# Side-chain edits in a minibinder against a YpoC-like domain-containing protein

The target is a YpoC-like domain-containing protein from Bacillaceae.

Target sequence: MKEMTLSIPLQLKDPFFFPDLKVRVDTSHIIPYEPFFAYEILYFNEESPGSLPWVDHEYFINNILKSWREGEECLKTLFNKRSKDTLPLMKKSIAQAYMLLYWSNSMPVILNSDITPIDSLSIKPVNAGERMSFIRINPTLFHSFVQLSQLFVEQHKQYAKSLALKRAREN

Starting binder sequence: PSLPEIIKSLKQQRLDVFIEIVDYLMEHDDKAFWEAVSIIMQSVATDSEDVLRSLLSRIRAIKKEHLG

Predicted starting complex, target first:
């Protein structure tokens, strides 16, 4: 195990995900949510993470979607029994939604809207920026979970369409 | 026009039709949308006219369900 302590880059400064100015990253075994956006943290700190999810996005997006489907089922149960423990899984799921959104557009996640706002992305759900903002402000509301689930469905379709059209153009 | 230019024009017409079909299904039938995407992804190395016929047949079935 090899850990590095790295500064949160300007692109990822966001108190919702990063209350501290520095974060520890395990460079020998990179997990996209431990810490949140581990690949982007390494990339923006000029460290090589090896694989770049926004370049080899099919593999990494498929993994994010599988993880989201598992998290979605867990969240359904937690909300149904009105558990107060929804916030950690909602944070992970919101991070995964950012990964799906930006990696679908062949870009690293950028949380700073002054640099690359969600609504500037080529492949995105309608009103994605406004909808994500609502979810982040209200992360424990059932309505926010429903909205987040809808964003995942819509972005997955947009991504799948993009791949199909690329394949058809290449043939 | 040259032969390469003619081939390029036919490919663009196919893409326009593919986009129209995929966008229609995305809006009206999620199941058919995913089926259409799967057919396109599997048929990259095959005759794209067969892909078009398959998608048009699916659209006709969807229209019959919704309008009939």
């Amino acid at each position: 195990m090899k850990e590095m302590t790295l500064s949160i880059p300007l692109q990822l400064k966001d108190p919702f995900f990063f209350p501290d100015l520095k974060v520890r990253v395990d460079t020998s075994h990179i997990i996209p949510y431990e810490p949140f956006f581990a690949y982007e943290i390494l990339y923006f700190n000029e460290e090589s993470p090896g694989s770049l999810p926004w370049v080899d996005h099919e593999y990494f997006i498929n993994n994010i979607l599988k993880s989201w489907r598992e998290g979605e089922e867990c969240l359904k149960t937690l909300f149904n029994k009105r558990s107060k423990d929804t916030l950690p899984l909602m944070k992970k799921s919101i991070a995964q939604a950012y990964m799906l959104l930006y990696w679908s557009n062949s870009m690293p996640v950028i949380l700073n809207s002054d640099i690359t706002p969600i609504d500037s992305l080529s492949i995105k759900p309608v009103n994605a920026g406004e909808r994500m903002s609502f979810i982040r402000i209200n992360p424990t509301l059932f309505h926010s979970f429903v909205q987040l689930s809808q964003l995942f469905v819509e972005q997955h379709k947009q991504y799948a369409k993009s791949l199909a059209l690329k394949r058809a153009r290449e043939n | 026009p040259s032969l390469p230019e003619i081939i390029k024009s036919l490919k663009q017409q196919r893409l326009d039709v593919f986009i129209e079909i995929v966008d229609y299904l995305m809006e009206h039938d999620d199941k058919a949308f995913w089926e259409a995407v799967s057919i396109i992804m599997q048929s990259v190395a095959t005759d794209s006219e067969d892909v078009l016929r398959s998608l048009l047949s699916r659209i006709r079935a969807i229209k019959k369900e919704h309008l009939g």

All structures and changes in binding described here are computational predictions, not experimental observations.

## E20Q

The first mutant replaces E20, a glutamate in the binder's first helix that has no lasting contact with the target, with glutamine. The edit is predicted to improve binding and becomes part of the parent sequence, the best design so far, from which each mutant is made and against which it is judged. Q20 does not engage the target either, so contacts do not explain the gain.

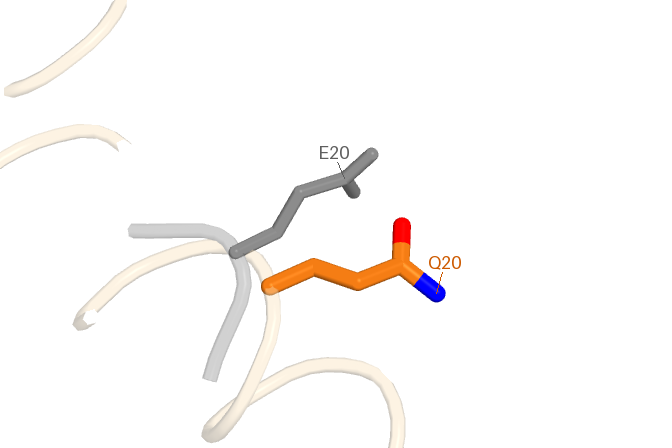
E20Q, with the old side chain in gray and the new one in orange; target residues, blue in close-ups, are too distant to appear here. Here and below, any dashes link polar atoms that lie close in one sampled model; some don't hold up in repeat predictions, and the text doesn't count them.

## S48Q

S48, in a binder loop, only grazes the target's N171. Changing it to glutamine gives a predicted gain, and the edit joins E20Q in the parent sequence. Q48 rests against N171, while the binder's M41 stops packing against the target's R167. The longer side chain probably spans a gap that serine can hardly reach across.

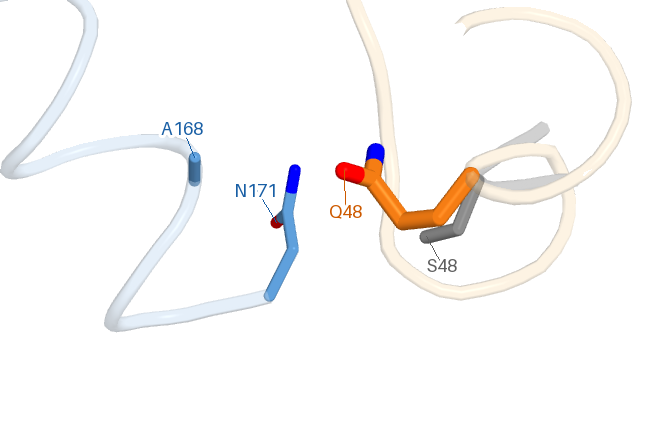
S48Q beside the target's A168 and N171.

## M41E

M41, in the binder's second helix, lies against the target's L163 and A164 and makes a backbone hydrogen bond with its R167. With glutamate here, the mutant comes out far behind in the prediction and is discarded. E41 keeps A164 and forms a salt bridge with R167, but loses L163. Elsewhere in the binder, V37, I40 and S43 lose contacts while K11 and V44 gain some. An ion pair appears to be a poor exchange for methionine's nonpolar packing.

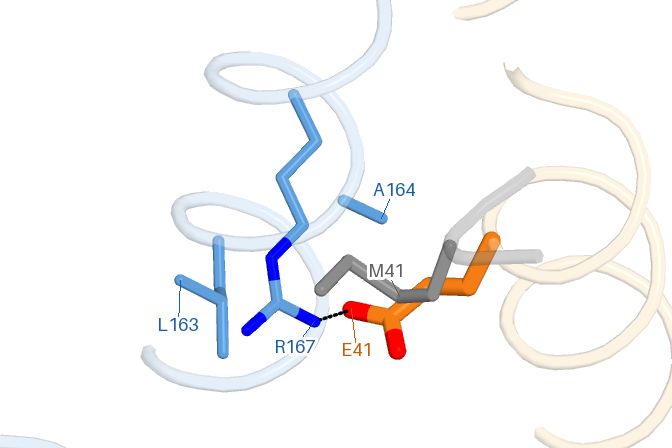
M41E with the target's L163, A164 and R167.

## R14Y

Tyrosine replaces R14, a first-helix residue that brushes the target's A168 and N171. The result is a large predicted loss, so the parent sequence stands. Y14 finds no stable partner on the target, although the binder's M41 regains its packing with the target's R167. Such small contact changes explain little; the bulky ring may simply fit this site badly.

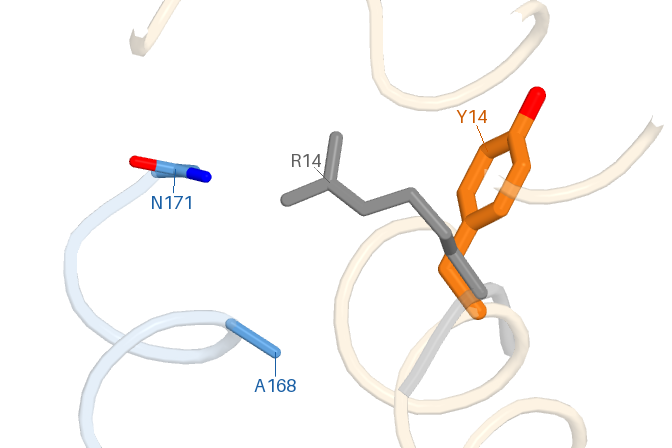
R14Y near the target's A168 and N171.

## M41D

The binder's M41, which meets the target's L163, A164 and R167, now becomes aspartate. This edit is predicted to impair binding severely and is not kept. D41 makes a salt bridge with R167 but touches neither L163 nor A164, and the binder's F18, V37 and I40 lose contacts, despite gains at D30 and V44. As with glutamate, the likely cost is placing a charge where a flexible, hydrophobic chain covered the target helix.

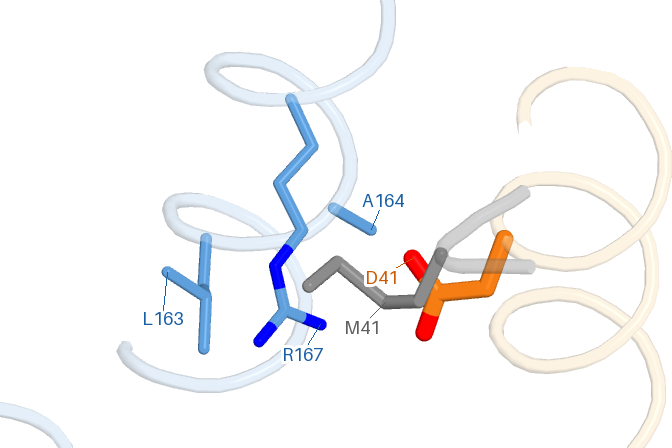
M41D with the target's L163, A164 and R167.

## K11Q + D23G

Two first-helix residues change together: K11, in glancing contact with the target's N171, becomes glutamine, and D23, salt-bridged to the target's K161, becomes glycine. Predicted binding is essentially unchanged, and neither edit is carried forward. Q11 has no persistent contact, and G23 only skims K161. The salt bridge seems dispensable, though opposing effects of the two edits could also cancel.

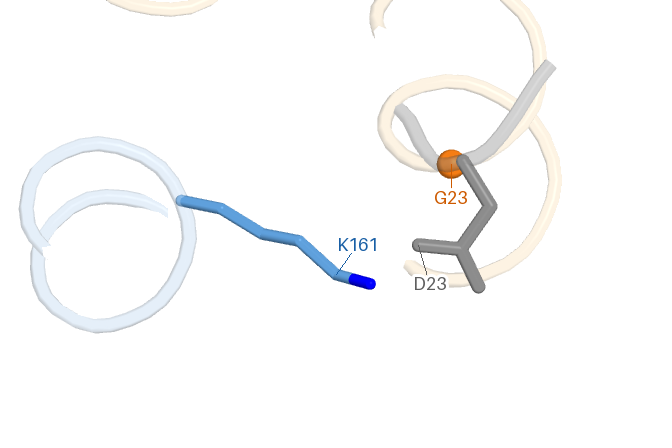
D23G opposite the target's K161.

## F33W

F33, in the binder's second helix, leans on the target's K157 and K161. Enlarging it to tryptophan is predicted to diminish binding sharply, and phenylalanine stays. The mutant cannot be placed reliably on the target, leaving its contacts unknown. Lysines offer a nonpolar stretch of chain beneath their charged tips, and the space along these two may suit a phenyl ring but not the larger indole.

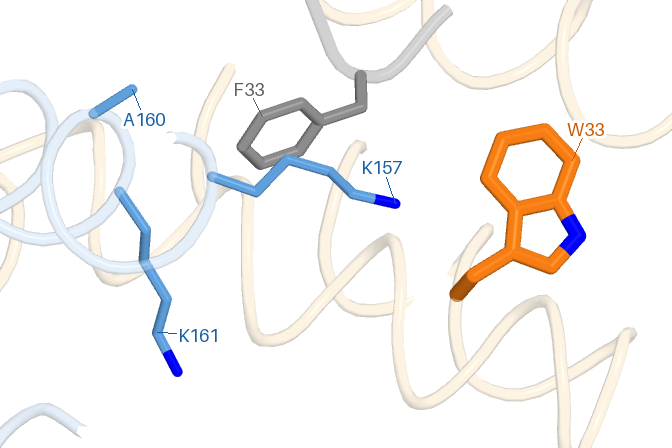
F33W laid onto the pose of the parent sequence, with the target's K157, A160 and K161.

## V22Q + M41D

This mutant puts glutamine at V22, which contacts the target's K161 from the first helix, and aspartate at M41, which contacts the target's L163, A164 and R167. It falls far behind the parent sequence in the prediction and is dropped. No trustworthy bound arrangement emerges. Since M41D alone already brings a large predicted loss, the pair says little about V22Q.

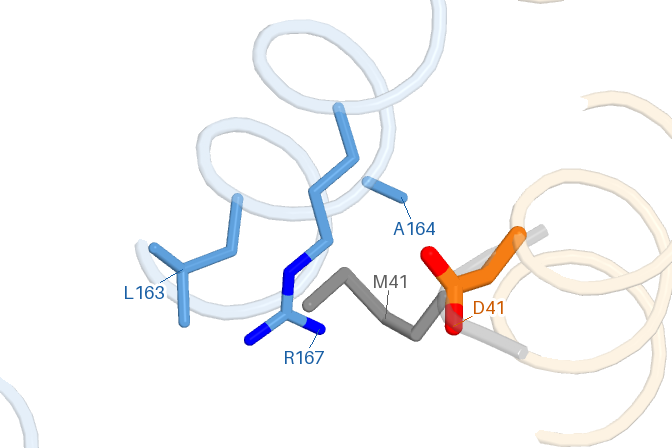
The M41D edit of the double mutant, with the target's L163, A164 and R167.

## A45T

A45 sits in the binder's second helix against the target's N171. Threonine in its place gives a predicted loss and is not retained. T45 no longer holds that contact, the binder's S43 loses its hydrogen bond to N171, and the binder's I40 parts from the target's R167. Threonine is larger than alanine, branched near the backbone and less suited to helices, so it may disturb this stretch of the binder.

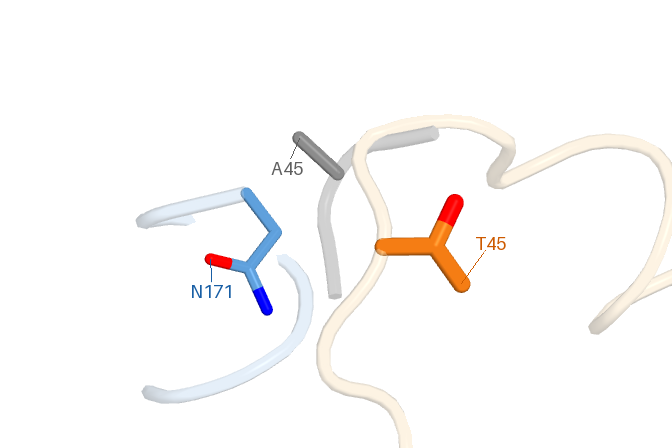
A45T next to the target's N171.

## F33I

Isoleucine takes the place of the binder's F33, the ring lying along the target's K157 and K161. A large predicted loss follows, leaving the parent sequence as it is. The mutant's position on the target is too uncertain for contacts to be assigned. Taken with F33W, this suggests that hydrophobicity is not enough and that the size and flat shape of phenylalanine matter.

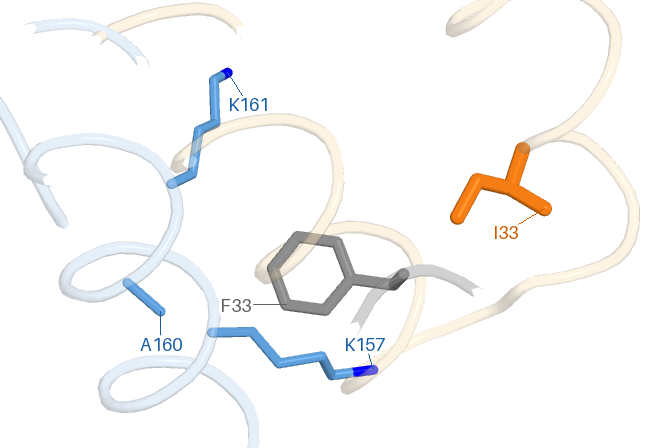
F33I superimposed on the pose of the parent sequence, with the target's K157, A160 and K161.

## L15G

L15 reaches from the binder's first helix to the target's A168 and R169. Reducing it to glycine is predicted to impair binding greatly, so leucine remains. G15 keeps neither contact. The edit removes a hydrophobic side chain and makes the helical backbone more flexible, and either effect could contribute.

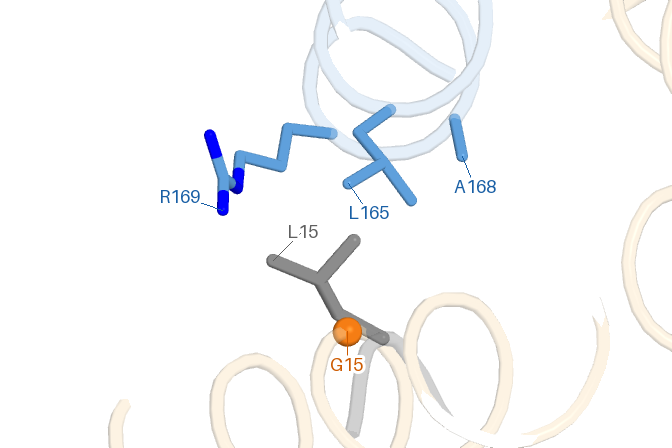
L15G with the target's L165, A168 and R169.

## S43K

In the second helix, the binder's S43 makes a backbone hydrogen bond with the target's R167 and a hydrogen bond with its N171. The lysine mutant comes out far behind in the prediction and is set aside. K43 only grazes N171, the binder's L15 and Q48 lose their respective contacts with the target's A168 and N171, and the binder's M41 regains packing with R167. A long, positive chain probably cannot reproduce serine's close hydrogen bonding, and R167 may repel it.

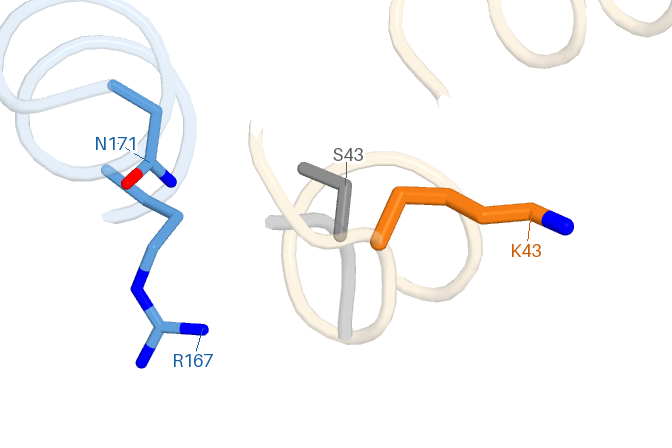
S43K beside the target's R167 and N171.

## R14I + D23Q

In the binder's first helix, isoleucine replaces R14, which lightly touches the target's A168 and N171, and glutamine replaces D23, the salt-bridge partner of the target's K161. Together they are predicted to boost binding strongly, and both enter the parent sequence.

I14 has no sustained target contact, whereas Q23 hydrogen-bonds to K161. The binder's K11 gains a hydrogen bond to N171, and its F18 shifts from the target's A168 to A164 and L165, although the binder's V37 and I40 give up contacts. The first helix may settle more favorably against the target, but neither edit is tested alone, so the credit cannot be divided.

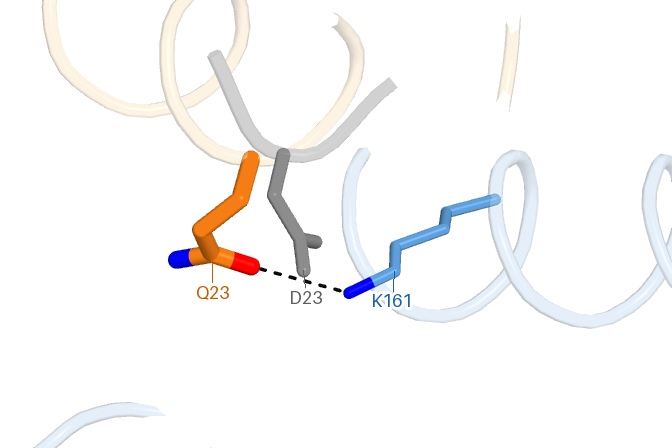
D23Q opposite the target's K161.

## W34Q

W34, in the binder's second helix, spreads across the target's H156, K157 and A160. Exchanging it for glutamine produces a large predicted loss, and tryptophan is retained. The prediction yields no dependable complex. A smaller, polar side chain presumably cannot replace the broad surface that the indole lays over this part of the target helix.

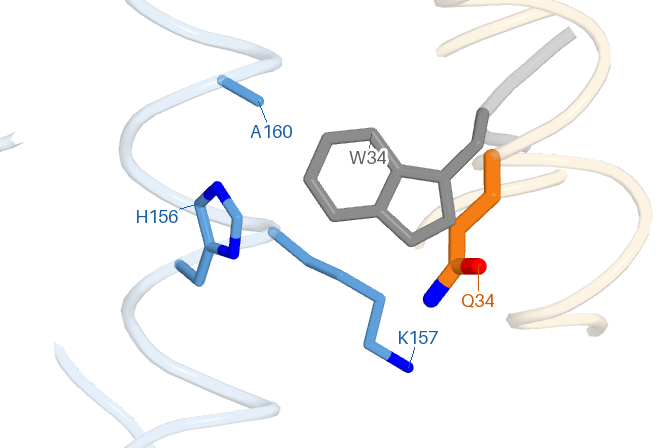
W34Q laid onto the pose of the parent sequence, with the target's H156, K157 and A160.

## M26W + M41Q

Tryptophan replaces the first helix's M26, which contacts the target's K157, Q158 and K161 and has a backbone hydrogen bond with K157. Glutamine replaces the binder's M41, now lying against the target's A164 and R167. The pair is predicted to diminish binding greatly and is not adopted.

W26 keeps K157 and Q158 but loses K161, Q41 disengages from the target, and the binder's F18, Q23 and D30 also lose contacts. The result agrees with the other polar replacements of M41, but crowding by W26 could contribute as well.

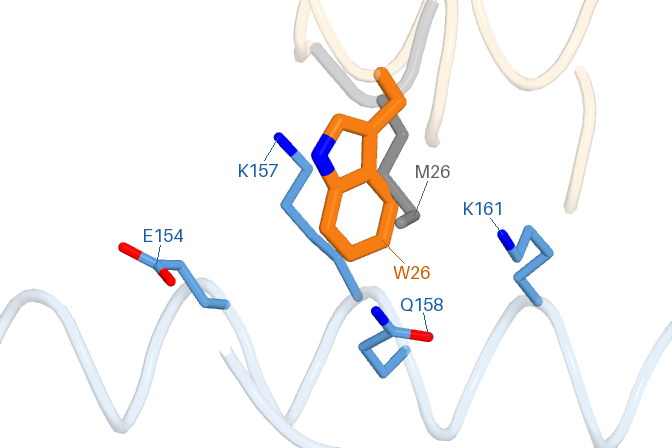
M26W among the target's E154, K157, Q158 and K161.

## V22D + W34D

Aspartate is introduced at both the binder's V22, which touches the target's K161, and its W34, which covers the target's H156, K157 and A160. In the prediction this mutant comes out far behind, and the parent sequence is unchanged. Its binding geometry is unresolved. Negative charges near the lysines apparently cannot make up for lost nonpolar surface, and given W34Q, removing the tryptophan might alone account for the result.

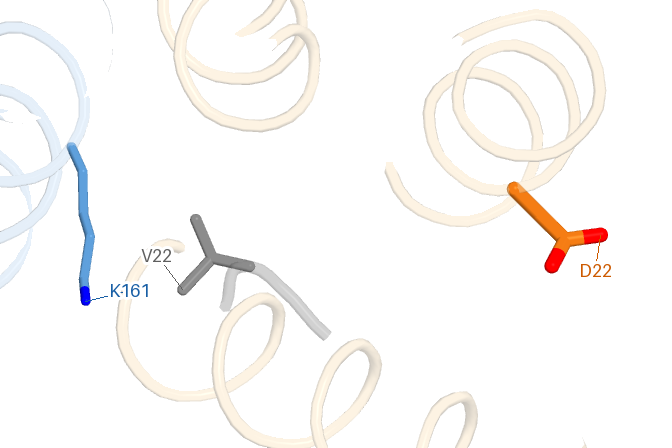
V22D superimposed on the pose of the parent sequence, with the target's K161.

## V44N

V44, in the binder's second helix, nestles among the target's R167, A168 and N171 and makes a backbone hydrogen bond with N171. Asparagine here brings a large predicted loss and is rejected. N44 keeps only a faint contact with N171. The binder's K11 loses its hydrogen bond, and its F18 slips back to the target's A168, although the binder's V37 and M41 add contacts. Valine's compact hydrocarbon likely anchors this end of the interface in a way that a polar amide cannot.

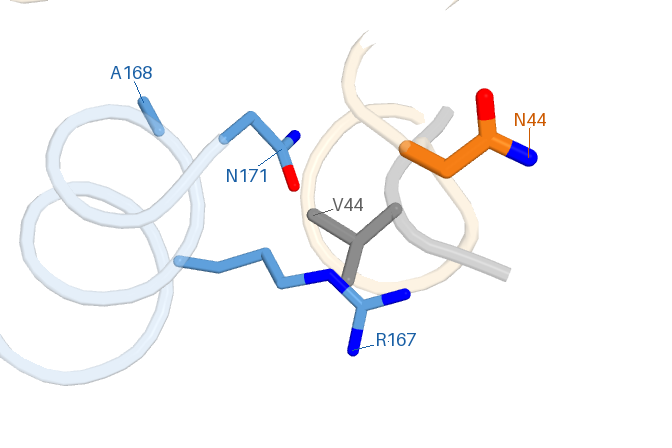
V44N with the target's R167, A168 and N171.

## V22E

Glutamate replaces the binder's V22, which rests against the target's K161. The edit is predicted to impair binding, so valine stays. E22 still lies along K161 and adds a salt bridge to it, but the binder's Q23 loses its hydrogen bond to that lysine. The binder's F18 and I19 also lose their respective contacts with the target's A164 and L165. The new ion pair may compete with Q23 and loosen the neighboring packing.

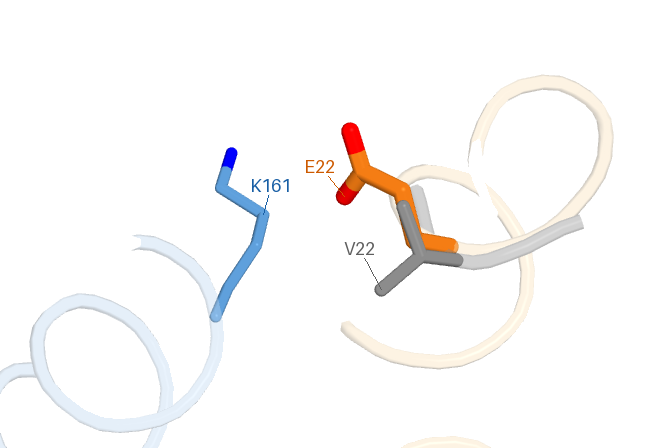
V22E against the target's K161.

## E20Q + S48Q + R14I + D23Q

The best design overall carries these four edits. It comes out far ahead of the starting binder in the prediction, and its interface is modelled with confidence.

Final binder sequence: PSLPEIIKSLKQQILDVFIQIVQYLMEHDDKAFWEAVSIIMQSVATDQEDVLRSLLSRIRAIKKEHLG

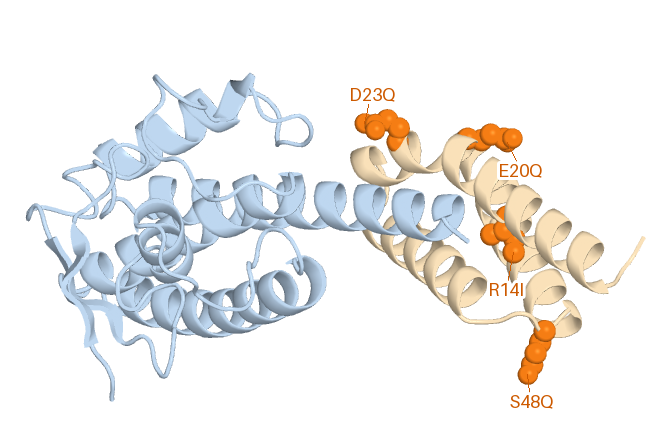
The final complex, with the target in pale blue, the binder in pale orange and the side chains that differ from the start as orange spheres.

The predictions favor a binder whose two helices lay nonpolar side chains along the target from H156 to N171. Around the target's K157, A160 and K161, they favor phenylalanine at binder position 33, tryptophan at 34 and valine at 22, with M26 alongside. Farther along, over the target's A164 to A168, they favor leucine at binder position 15, methionine at 41 and valine at 44. The binder's F18, I19 and I40 complete this surface, though no mutant tests them directly.

At the edges, the preferred binder residues are small at 43 and 45, serine and alanine respectively, with a longer glutamine at 48. Isoleucine at 14 and glutamine at 23 are favored as a pair, and glutamine at 20 helps for reasons the contacts do not reveal.

The predictions argue against changing the shape of the binder's F33, stripping the side chain from L15, placing tyrosine at 14 or lysine at 43, and making the nonpolar contact positions polar. Although the target site is rich in lysine and arginine, acidic residues at binder positions 22 and 41 form salt bridges in the single mutants and still bring predicted losses. At those positions, the predictions favor close nonpolar packing over complementary charge.